# Notebook: a computed minibinder against the copper chaperone CopZ

The target was CopZ, a copper chaperone from Actinomycetes; proteins of this family carry copper ions on a pair of cysteines in an exposed loop and helix start. The chain used may be one domain of the full protein.

Target sequence: MATTTHVFRVEGMHCGSCALLIDDALEDLPGVQSTQTTVKQRRSTVELDPSQSTPEDVIRAIEELGYQASPMS

The site lay around that metal-binding motif. H14 and C15 sit in a loop, and G16, S17 and C18 begin a helix that runs on through L20, L21 and D24 to E27 and D28. The surface therefore changes along its length: small and polar at the start of the helix, greasy in the middle, acidic at the far end. K40, in a separate loop, adds a positive charge at the edge.

The binder was an 87-residue helical minibinder.

Starting sequence: SLEAEAERRFRLAEREVRRMAGEKLADPAERLLRAARDILRAAGGRFSEDDADALDRVFFREIEGMSKADKRIMAMAEVTIVKRLMP

This is the structural model for those sequences.
């Protein structure tokens, strides 16, 4: 499976539970192979098969949890 | 007062967390709530990011060995506590 790495800036996280919930929700998206969300760096790093989910789908999932997300490079 | 308002916010979080935990997770949820209250009182009613870090340590200890579904519930509980207690 070919995946690409996408980094998102995430705002609104204040504890490790936020990162756990984000990683948990993103792992349920089709094509997400791995996630690592860090509170202190305010980012989520996602390995994604773009044929199954888009970076926009990742952003939408994070926003559904009540956080703000935007792409980084 | 600052302390009185903080206790009111804590009692709101307490009710919400107990509802989330149900009977299955009551014991770990009560330990998490107790830790949060102790931290809040030691901080004089001002719950900072450092205080949230202290609560995280209790949270991660409590979820060791839990199923993914139970970890999710406990994580929602900590988020609820932190959102209620941080200014």
């Amino acid at each position: 499976m070919a995946t690409t790495t996408h980094v998102f800036r995430v705002e609104g996280m204040h504890c490790g539970s936020c990162a756990l919930l984000i990683d948990d929700a993103l792992e349920d998206l089709p094509g997400v192979q791995s996630t690592q969300t860090t509170v202190k760096q305010r980012r989520s790093t996602v390995e994604l098969d773009p044929s199954q989910s888009t970076p926009e789908d990742v952003i939408r999932a994070i926003e559904e949890l009540g956080y703000q997300a935007s792409p980084m490079s | 007062s600052l302390e009185a308002e903080a206790e009111r916010r804590f009692r709101l979080a307490e009710r919400e967390v107990r509802r989330m935990a149900g009977e299955k997770l009551a014991d770990p949820a009560e330990r998490l709530l107790r830790a949060a209250r102790d931290i809040l009182r030691a901080a004089g009613g001002r719950f900072s990011e450092d205080d949230a870090d202290a609560l995280d340590r209790v949270f991660f200890r409590e979820i060791e060995g839990m199923s993914k579904a139970d970890k999710r519930i406990m994580a929602m509980a900590e988020v609820t506590i932190v959102k209620r207690l941080m200014p």

It met the target with helices 3 and 4. On helix 3, D53 paired with K40, D56 sat at C15 and G16, F59 covered S17 and L20, and F60 lay on G16. On helix 4, K68 and R72 faced the acidic end, A75, M76, E78, V79 and V82 lined the middle and the motif, and M86, just past the helix, reached H14.

Every structure and outcome below is a model's computed opinion of the interface; nothing was measured at the bench. Each variant was compared with the current lead, the best design up to that point.

## 1. D56E

The change was D56E, on helix 3 of the binder. D56 rested against the target's C15, and its side chain hydrogen-bonded to the backbone of G16.

The outcome was a predicted loss, and the starting design remained the current lead. The model did not settle on a dependable placement for E56. Glutamate keeps the negative charge but is longer, so the likely problem is fitting that extra length against the start of the target helix.

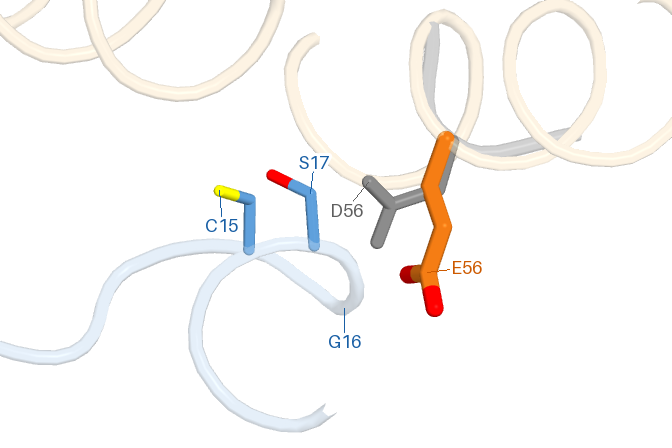
Close-up of D56E near target residues C15, G16 and S17, with the old side chain gray, the new one orange and the target blue. The close-ups each come from a single predicted structure, whose polar contacts are dashed; a bond that most other predictions lack is treated as absent in the text.

## 2. F59P and A75V

Two changes came together. F59, on helix 3, covered the target's S17 and L20 with its aromatic ring; A75, on helix 4, was a small contact against S17 and L21.

By the model, this variant was less likely to bind than the current lead, which stayed in place. Neither new residue had a trustworthy position at the interface. Proline is awkward inside a helix, and valine is bulkier than alanine, so either could have contributed; the pair does not show which did.

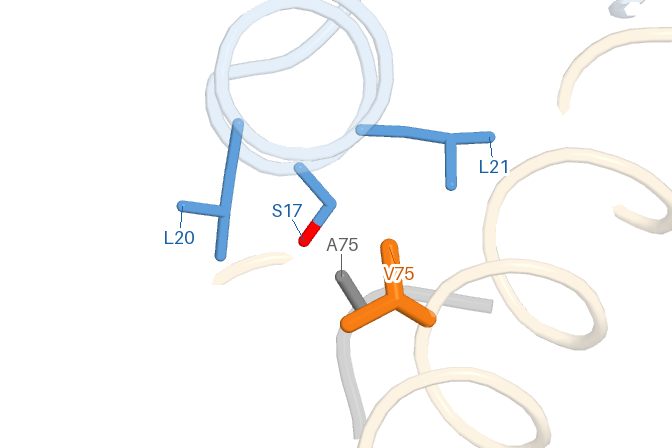
Close-up of A75V near target residues S17, L20 and L21.

## 3. K68R and R72D

Both changes fell on helix 4, one turn apart, at the acidic end of the site. K68 formed salt bridges with the target's D24 and E27, and R72 formed one with D24. The variant kept a positive charge at 68 but reversed the charge at 72.

Predicted affinity increased, and both changes were carried forward into a new current lead. R68 now bridged D24 and D28, lay against D24 and hydrogen-bonded to its backbone. D72 rested on L21, although its negative charge was close to that of D24. Arginine can form several polar contacts at once, which may have outweighed the like charges nearby, but the two changes were not tested apart.

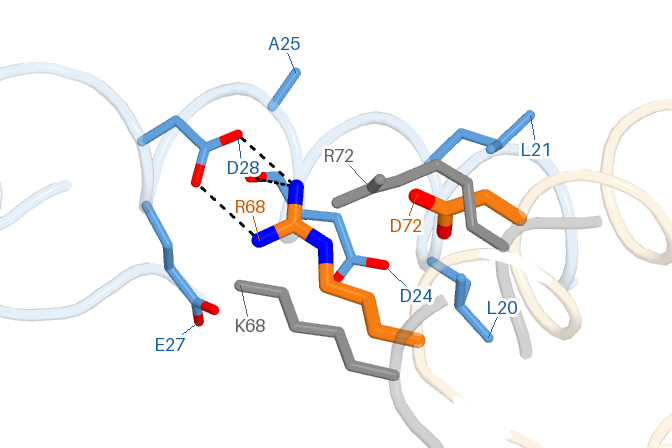
Close-up of K68R and R72D near target residues L21, D24, E27 and D28.

## 4. R68L

This variant changed only R68, the helix 4 residue that held D24 and D28 through its charge and also hydrogen-bonded to the backbone of D24. Leucine is similarly greasy along its length but has no charge.

The model predicted a large loss, and R68 stayed in the current lead. L68 still lay against D24, but the salt bridges and the hydrogen bond were gone. Contact alone was apparently not enough here: an acidic patch offers little to an uncharged, greasy side chain.

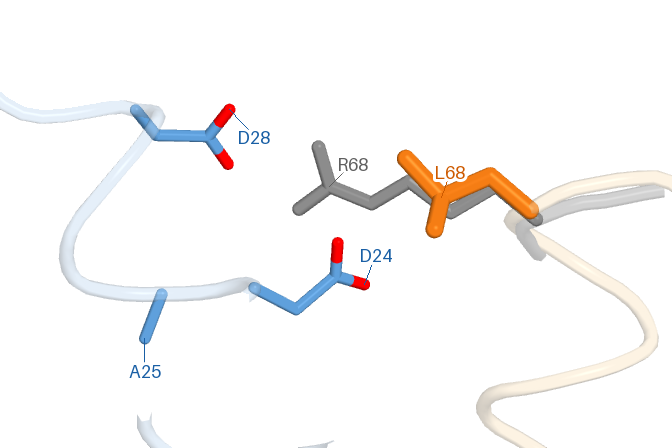
Close-up of R68L near target residues D24, A25 and D28.

## 5. D53L and F59P

Both changes were on helix 3. D53 made a salt bridge with the target's K40, at the edge of the site, while F59 covered S17 and L20.

The prediction was essentially unchanged, so neither change was carried forward. L53 and P59 had no lasting contact with the target, and F60 lost its place on G16. In exchange, the binder's E49 gained a hydrogen bond to H14 and R61 gained one to S17. These new polar contacts may have offset the lost ones. The result also means that proline at 59 was not shown to be harmful by itself.

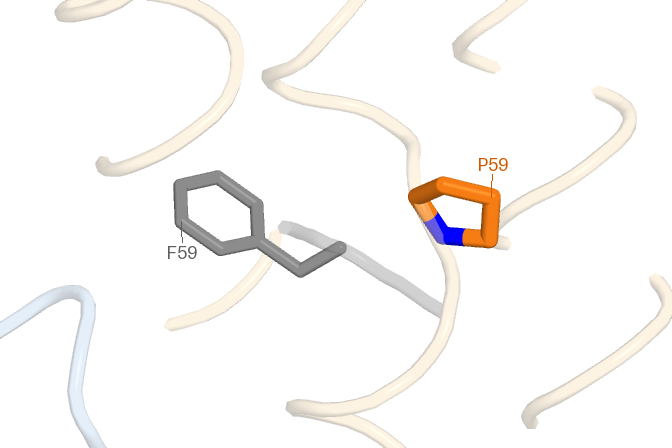
Close-up of F59P, with the old binder laid onto the new pose and no target residue near enough to be drawn.

## 6. D72V

Here the single change was at D72 on helix 4. In the current lead it rested on the target's L21, with its negative charge uncomfortably near D24. Valine removed that charge.

Despite the apparent relief, the outcome was a predicted loss, and D72 was kept. V72 shifted its contact to D24, and the neighboring R68 no longer lay against that residue. One plausible reading is that D72 helps the binder's own R68, of opposite charge and one turn away, stay well placed.

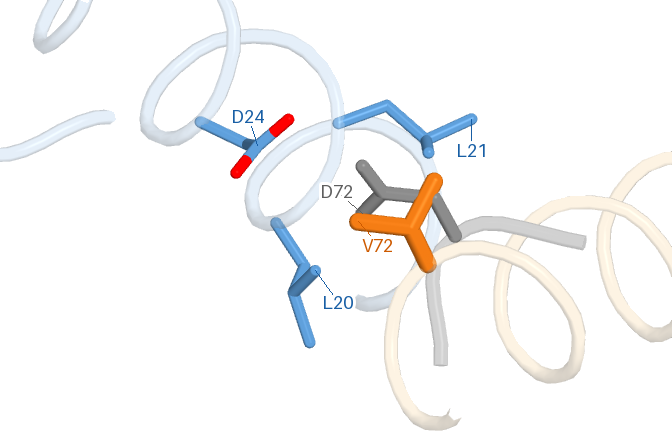
Close-up of D72V near target residues L20, L21 and D24.

## 7. R57E and F59H

Two helix 3 residues changed. R57 had no lasting contact with the target. F59 covered S17 and L20, and histidine would replace its ring with a smaller, more polar one.

Predicted affinity increased, and the pair was carried forward as part of the new current lead. E57 still touched nothing on the target. H59 hydrogen-bonded to S17, and F60, next to it, now reached L20 as well as G16. A polar ring suits a serine, and F60 took over some of the greasy contact. Even so, the share owed to each change remains unknown.

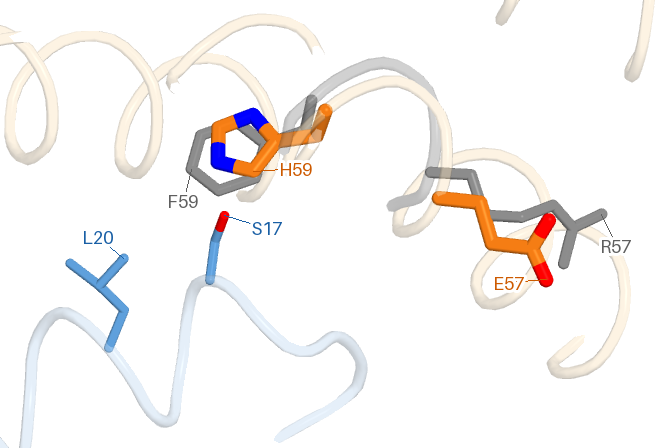
Close-up of F59H and R57E near target residues S17 and L20.

## 8. E49F and E78I

E49, on helix 3, made only glancing contact with the target's K40. E78, on helix 4, was more deeply involved: it lay against C15 and S17 and hydrogen-bonded to S17. Both acids became greasy residues in this variant.

It was much less likely to bind, by the model, and the current lead did not change. Neither F49 nor I78 was placed with any certainty. Isoleucine cannot replace the hydrogen bond to S17, which may explain part of the fall, though the change at 49 came with it.

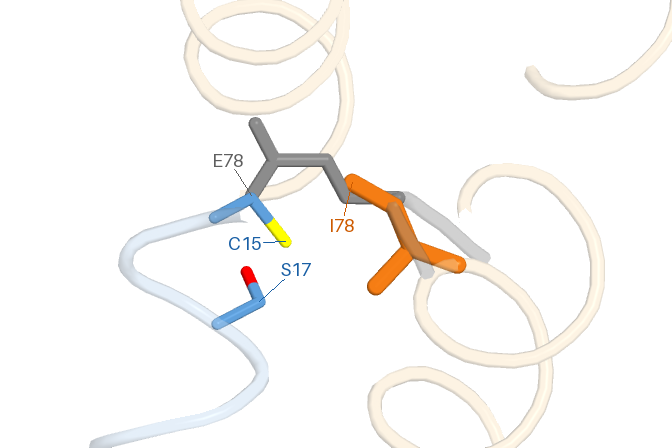
Close-up of E78I near target residues C15 and S17.

## 9. D72K and E78Y

Both changes were on helix 4. D72 rested on L21 near the acid D24, and E78 held C15 and S17, with its hydrogen bond to the serine. Lysine reversed the charge at 72, while tyrosine brought a large ring to 78.

Predicted affinity decreased sharply, leaving the current lead as it was. The model gave no reliable position for K72 or Y78. Lysine might have been expected to attract D24, but any such benefit did not show in the combination. A bulky ring in place of E78 is one possible cause; this variant could not separate it from the change at 72.

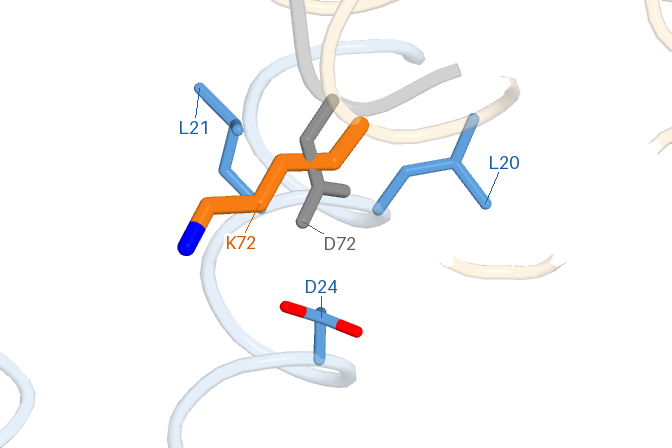
Close-up of D72K near target residues L20, L21 and D24.

## 10. E49D and E78Q

These were two conservative changes. E49, at the edge near K40, became one carbon shorter with its charge intact. E78, against C15 and S17, kept its size and its ability to hydrogen-bond but lost its charge.

Even so, the model predicted a large loss, and neither change was kept. D49 had no lasting contact. Q78 retained everything E78 had done at C15 and S17, including the hydrogen bond, while F60 lost L20 and M86 lost H14. The missing negative charge at 78 may matter, but the contacts there do not explain the drop, and E49D was present too.

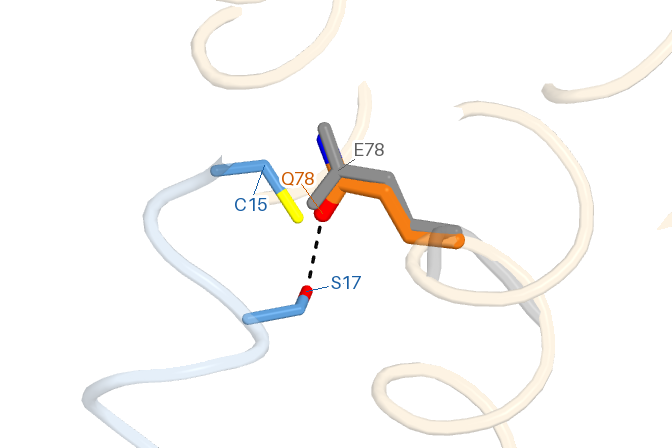
Close-up of E78Q near target residues C15 and S17.

## 11. D56N and D72W

D56, on helix 3, touched C15 and hydrogen-bonded to the backbone of G16. D72, on helix 4, rested on L21 near D24. Asparagine is almost the same size as aspartate but neutral; tryptophan is far larger than the residue it replaced.

The result was another steep predicted loss, and the current lead stood. No believable placement emerged for N56 or W72. Loss of charge at one position and added bulk at the other are both reasonable suspects, and the pair cannot tell them apart.

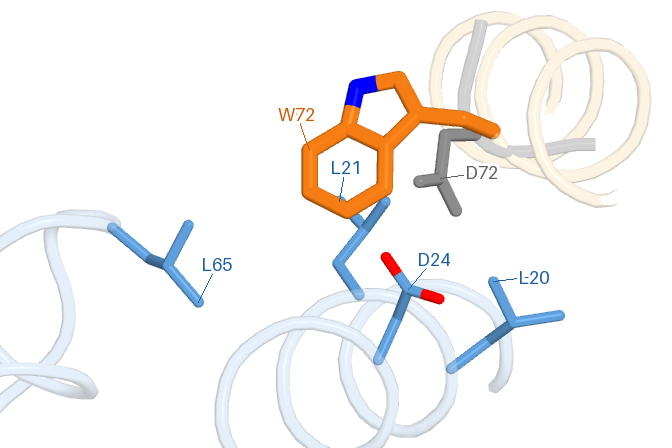
Close-up of D72W near target residues L20, L21 and D24.

## 12. E78Y

This variant tested tyrosine at 78 alone. E78 was still the helix 4 residue lying against C15 and S17 and hydrogen-bonded to S17.

By the model, binding became much less likely, so E78 remained. Y78 had no dependable pose. Tyrosine can hydrogen-bond, but it is much larger and carries no negative charge, and the likely difficulty is its bulk beside the small residues of the motif. With no second change present, this loss belongs to position 78.

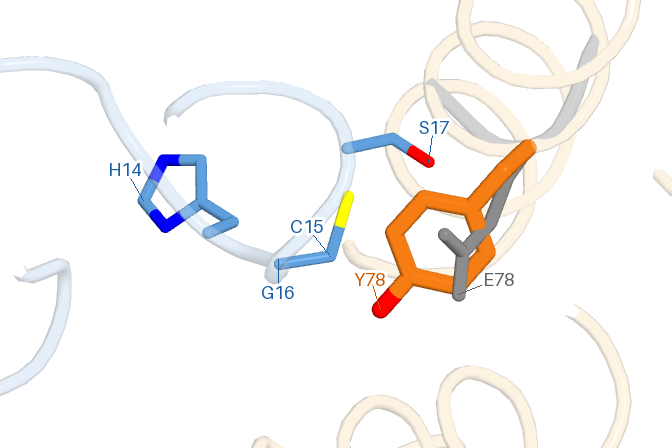
Close-up of E78Y, with the variant laid onto the earlier design's pose, near target residues H14, C15, G16 and S17.

## 13. A52F and I63A

Both changes were on helix 3, at the margins of the contact. A52 lightly brushed the target's H14, and I63 did the same to L20. One residue grew greatly and the other shrank.

Predicted affinity fell by a large margin, and the current lead was retained. F52 still only grazed H14, so its added ring gained nothing visible. A63 lost touch with the target, and F60 no longer reached L20. Trimming I63 may have weakened the greasy support around L20, but the two changes were not separated.

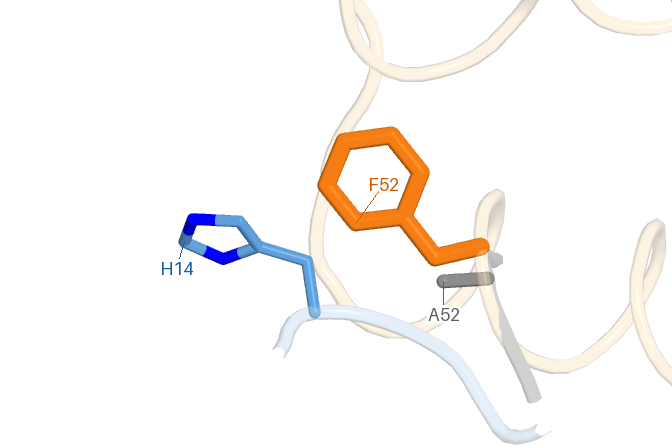
Close-up of A52F near target residue H14.

## 14. E78A

Position 78 changed alone again, this time to alanine. That cut away nearly all of the side chain that met C15 and S17 and hydrogen-bonded to the serine.

The model again predicted a large loss, and E78 was kept. A78 was not placed reliably. Alanine is small enough to avoid any crowding, so bulk cannot be the whole story at this position; the absent charge and hydrogen bond are the likelier reason here.

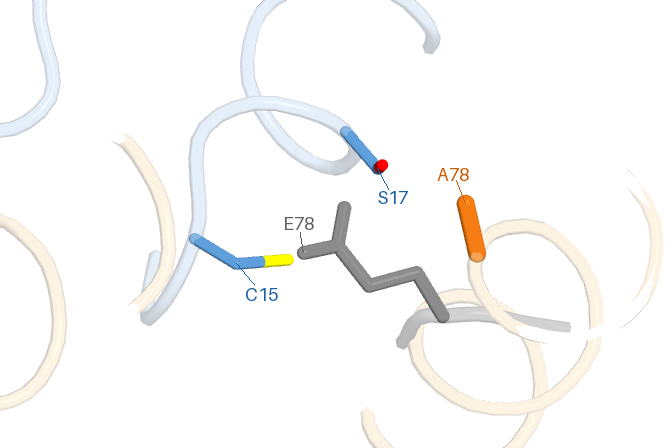
Close-up of E78A near target residues C15 and S17.

## 15. E62Q

E62 sat on helix 3 but had no lasting contact with the target. Glutamine kept the size of the side chain and removed its negative charge.

This brought a predicted gain, and Q62 was carried forward into a new current lead. Q62 did not touch the target either, so the contacts do not explain the improvement. As a single change, it can at least be credited with the gain.

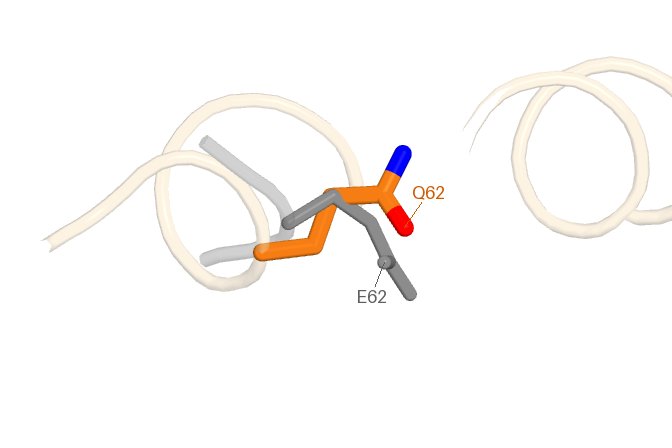
Close-up of E62Q, with no target residue near enough to be drawn.

## 16. E23R and R84H

E23 lay in a binder loop and R84 near the end of helix 4. Neither had a lasting contact with the target. The first change reversed a charge, and the second exchanged arginine for histidine.

The model saw no meaningful difference, and the current lead kept E23 and R84. R23 and H84 were also clear of the target, which fits the flat outcome.

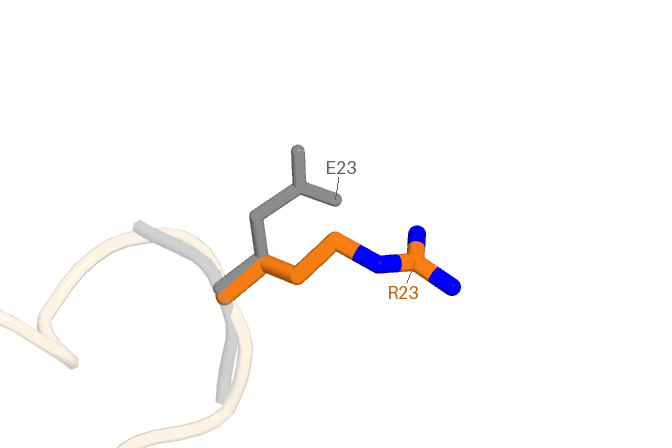
Close-up of E23R, with no target residue near enough to be drawn.

## 17. D56N and I63L

Both positions were on helix 3. D56 held C15 and the backbone of G16, while I63 lightly touched L20. The variant neutralized the first and altered the shape of the second without making it less greasy.

The predicted loss was large, and both original residues stayed. N56 and L63 lacked a credible placement. Losing the charge at 56 is a plausible cause, since leucine is a mild substitute for isoleucine, but asparagine had again been tried only with a partner.

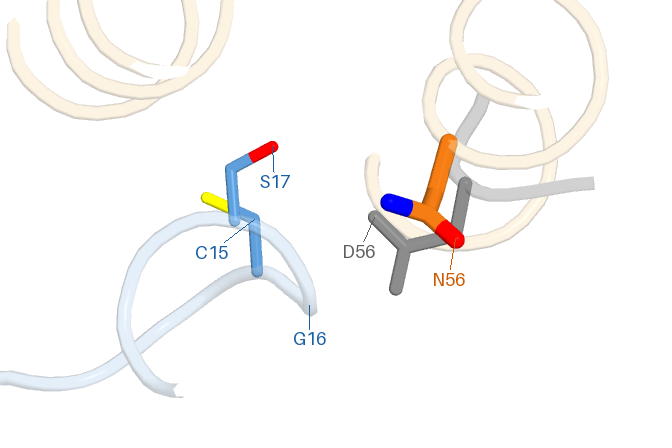
Close-up of D56N near target residues C15, G16 and S17.

## 18. D56L

The only change was D56L. The aspartate still touched C15 and hydrogen-bonded to the backbone of G16; leucine is somewhat larger and cannot form that bond through its side chain.

Predicted affinity dropped heavily, and D56 was kept. The model found no convincing position for L56. Replacing a charged, hydrogen-bonding side chain with a greasy one probably left the polar start of the target helix unsatisfied.

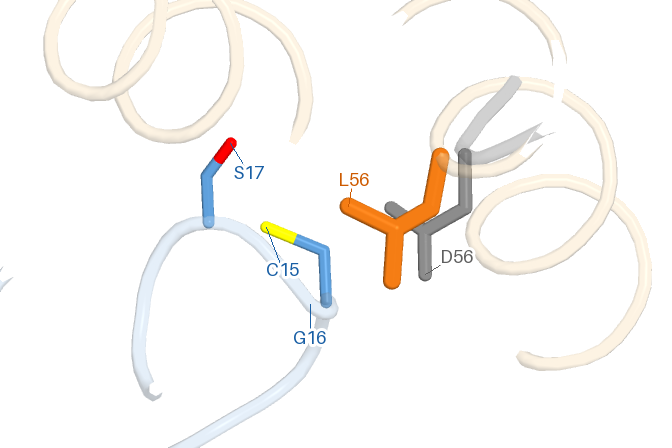
Close-up of D56L, with the variant laid onto the earlier design's pose, near target residues C15, G16 and S17.

## The resulting design

The overall best was the variant from trial 15. Compared with the starting design, it carried R57E, F59H, E62Q, K68R and R72D, and the model predicted a large gain in affinity over that start.

Final sequence: SLEAEAERRFRLAEREVRRMAGEKLADPAERLLRAARDILRAAGGRFSEDDADALDEVHFRQIEGMSRADKDIMAMAEVTIVKRLMP

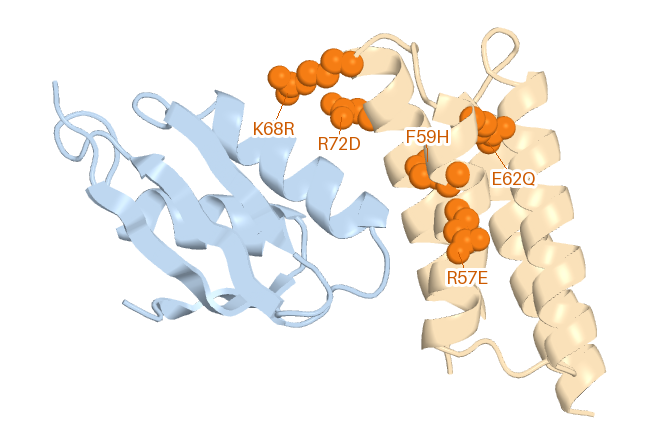
The whole final complex, with the target pale blue, the binder pale orange and the side chains that differ from the start shown as orange spheres.

## What this target wants from a binder

The predictions favor a binder that matches the three parts of the CopZ site in turn.

At the start of the target helix, around C15, G16 and S17, they favor compact acids. Position 56 calls for aspartate: the longer glutamate and the greasy leucine each lost ground alone, and asparagine did so in company. Position 78 calls for glutamate: tyrosine and alanine each brought a large loss alone, while isoleucine and glutamine did so beside changes at 49. Histidine at 59 suits S17, though its gain was shared with R57E.

In the middle, L20 and L21 favor greasy contact from F60, A75 and M76, with V79 and V82 covering the motif nearby. F60 lost its hold on L20 in two of the weaker variants, which hints that it is worth protecting. I63 may support this area, but it was never changed alone.

At the acidic end, D24 and D28 favor arginine at 68; leucine there was costly. Aspartate at 72 looks odd beside D24, yet valine alone was worse, and lysine and tryptophan failed to help in combinations. It is best judged together with R68.

The things to avoid are greasy replacements for the key charged residues, large rings at 78, and the assumption that a preserved contact means preserved binding. Positions away from the target can matter too: E62Q helped in the model for reasons its contacts do not reveal.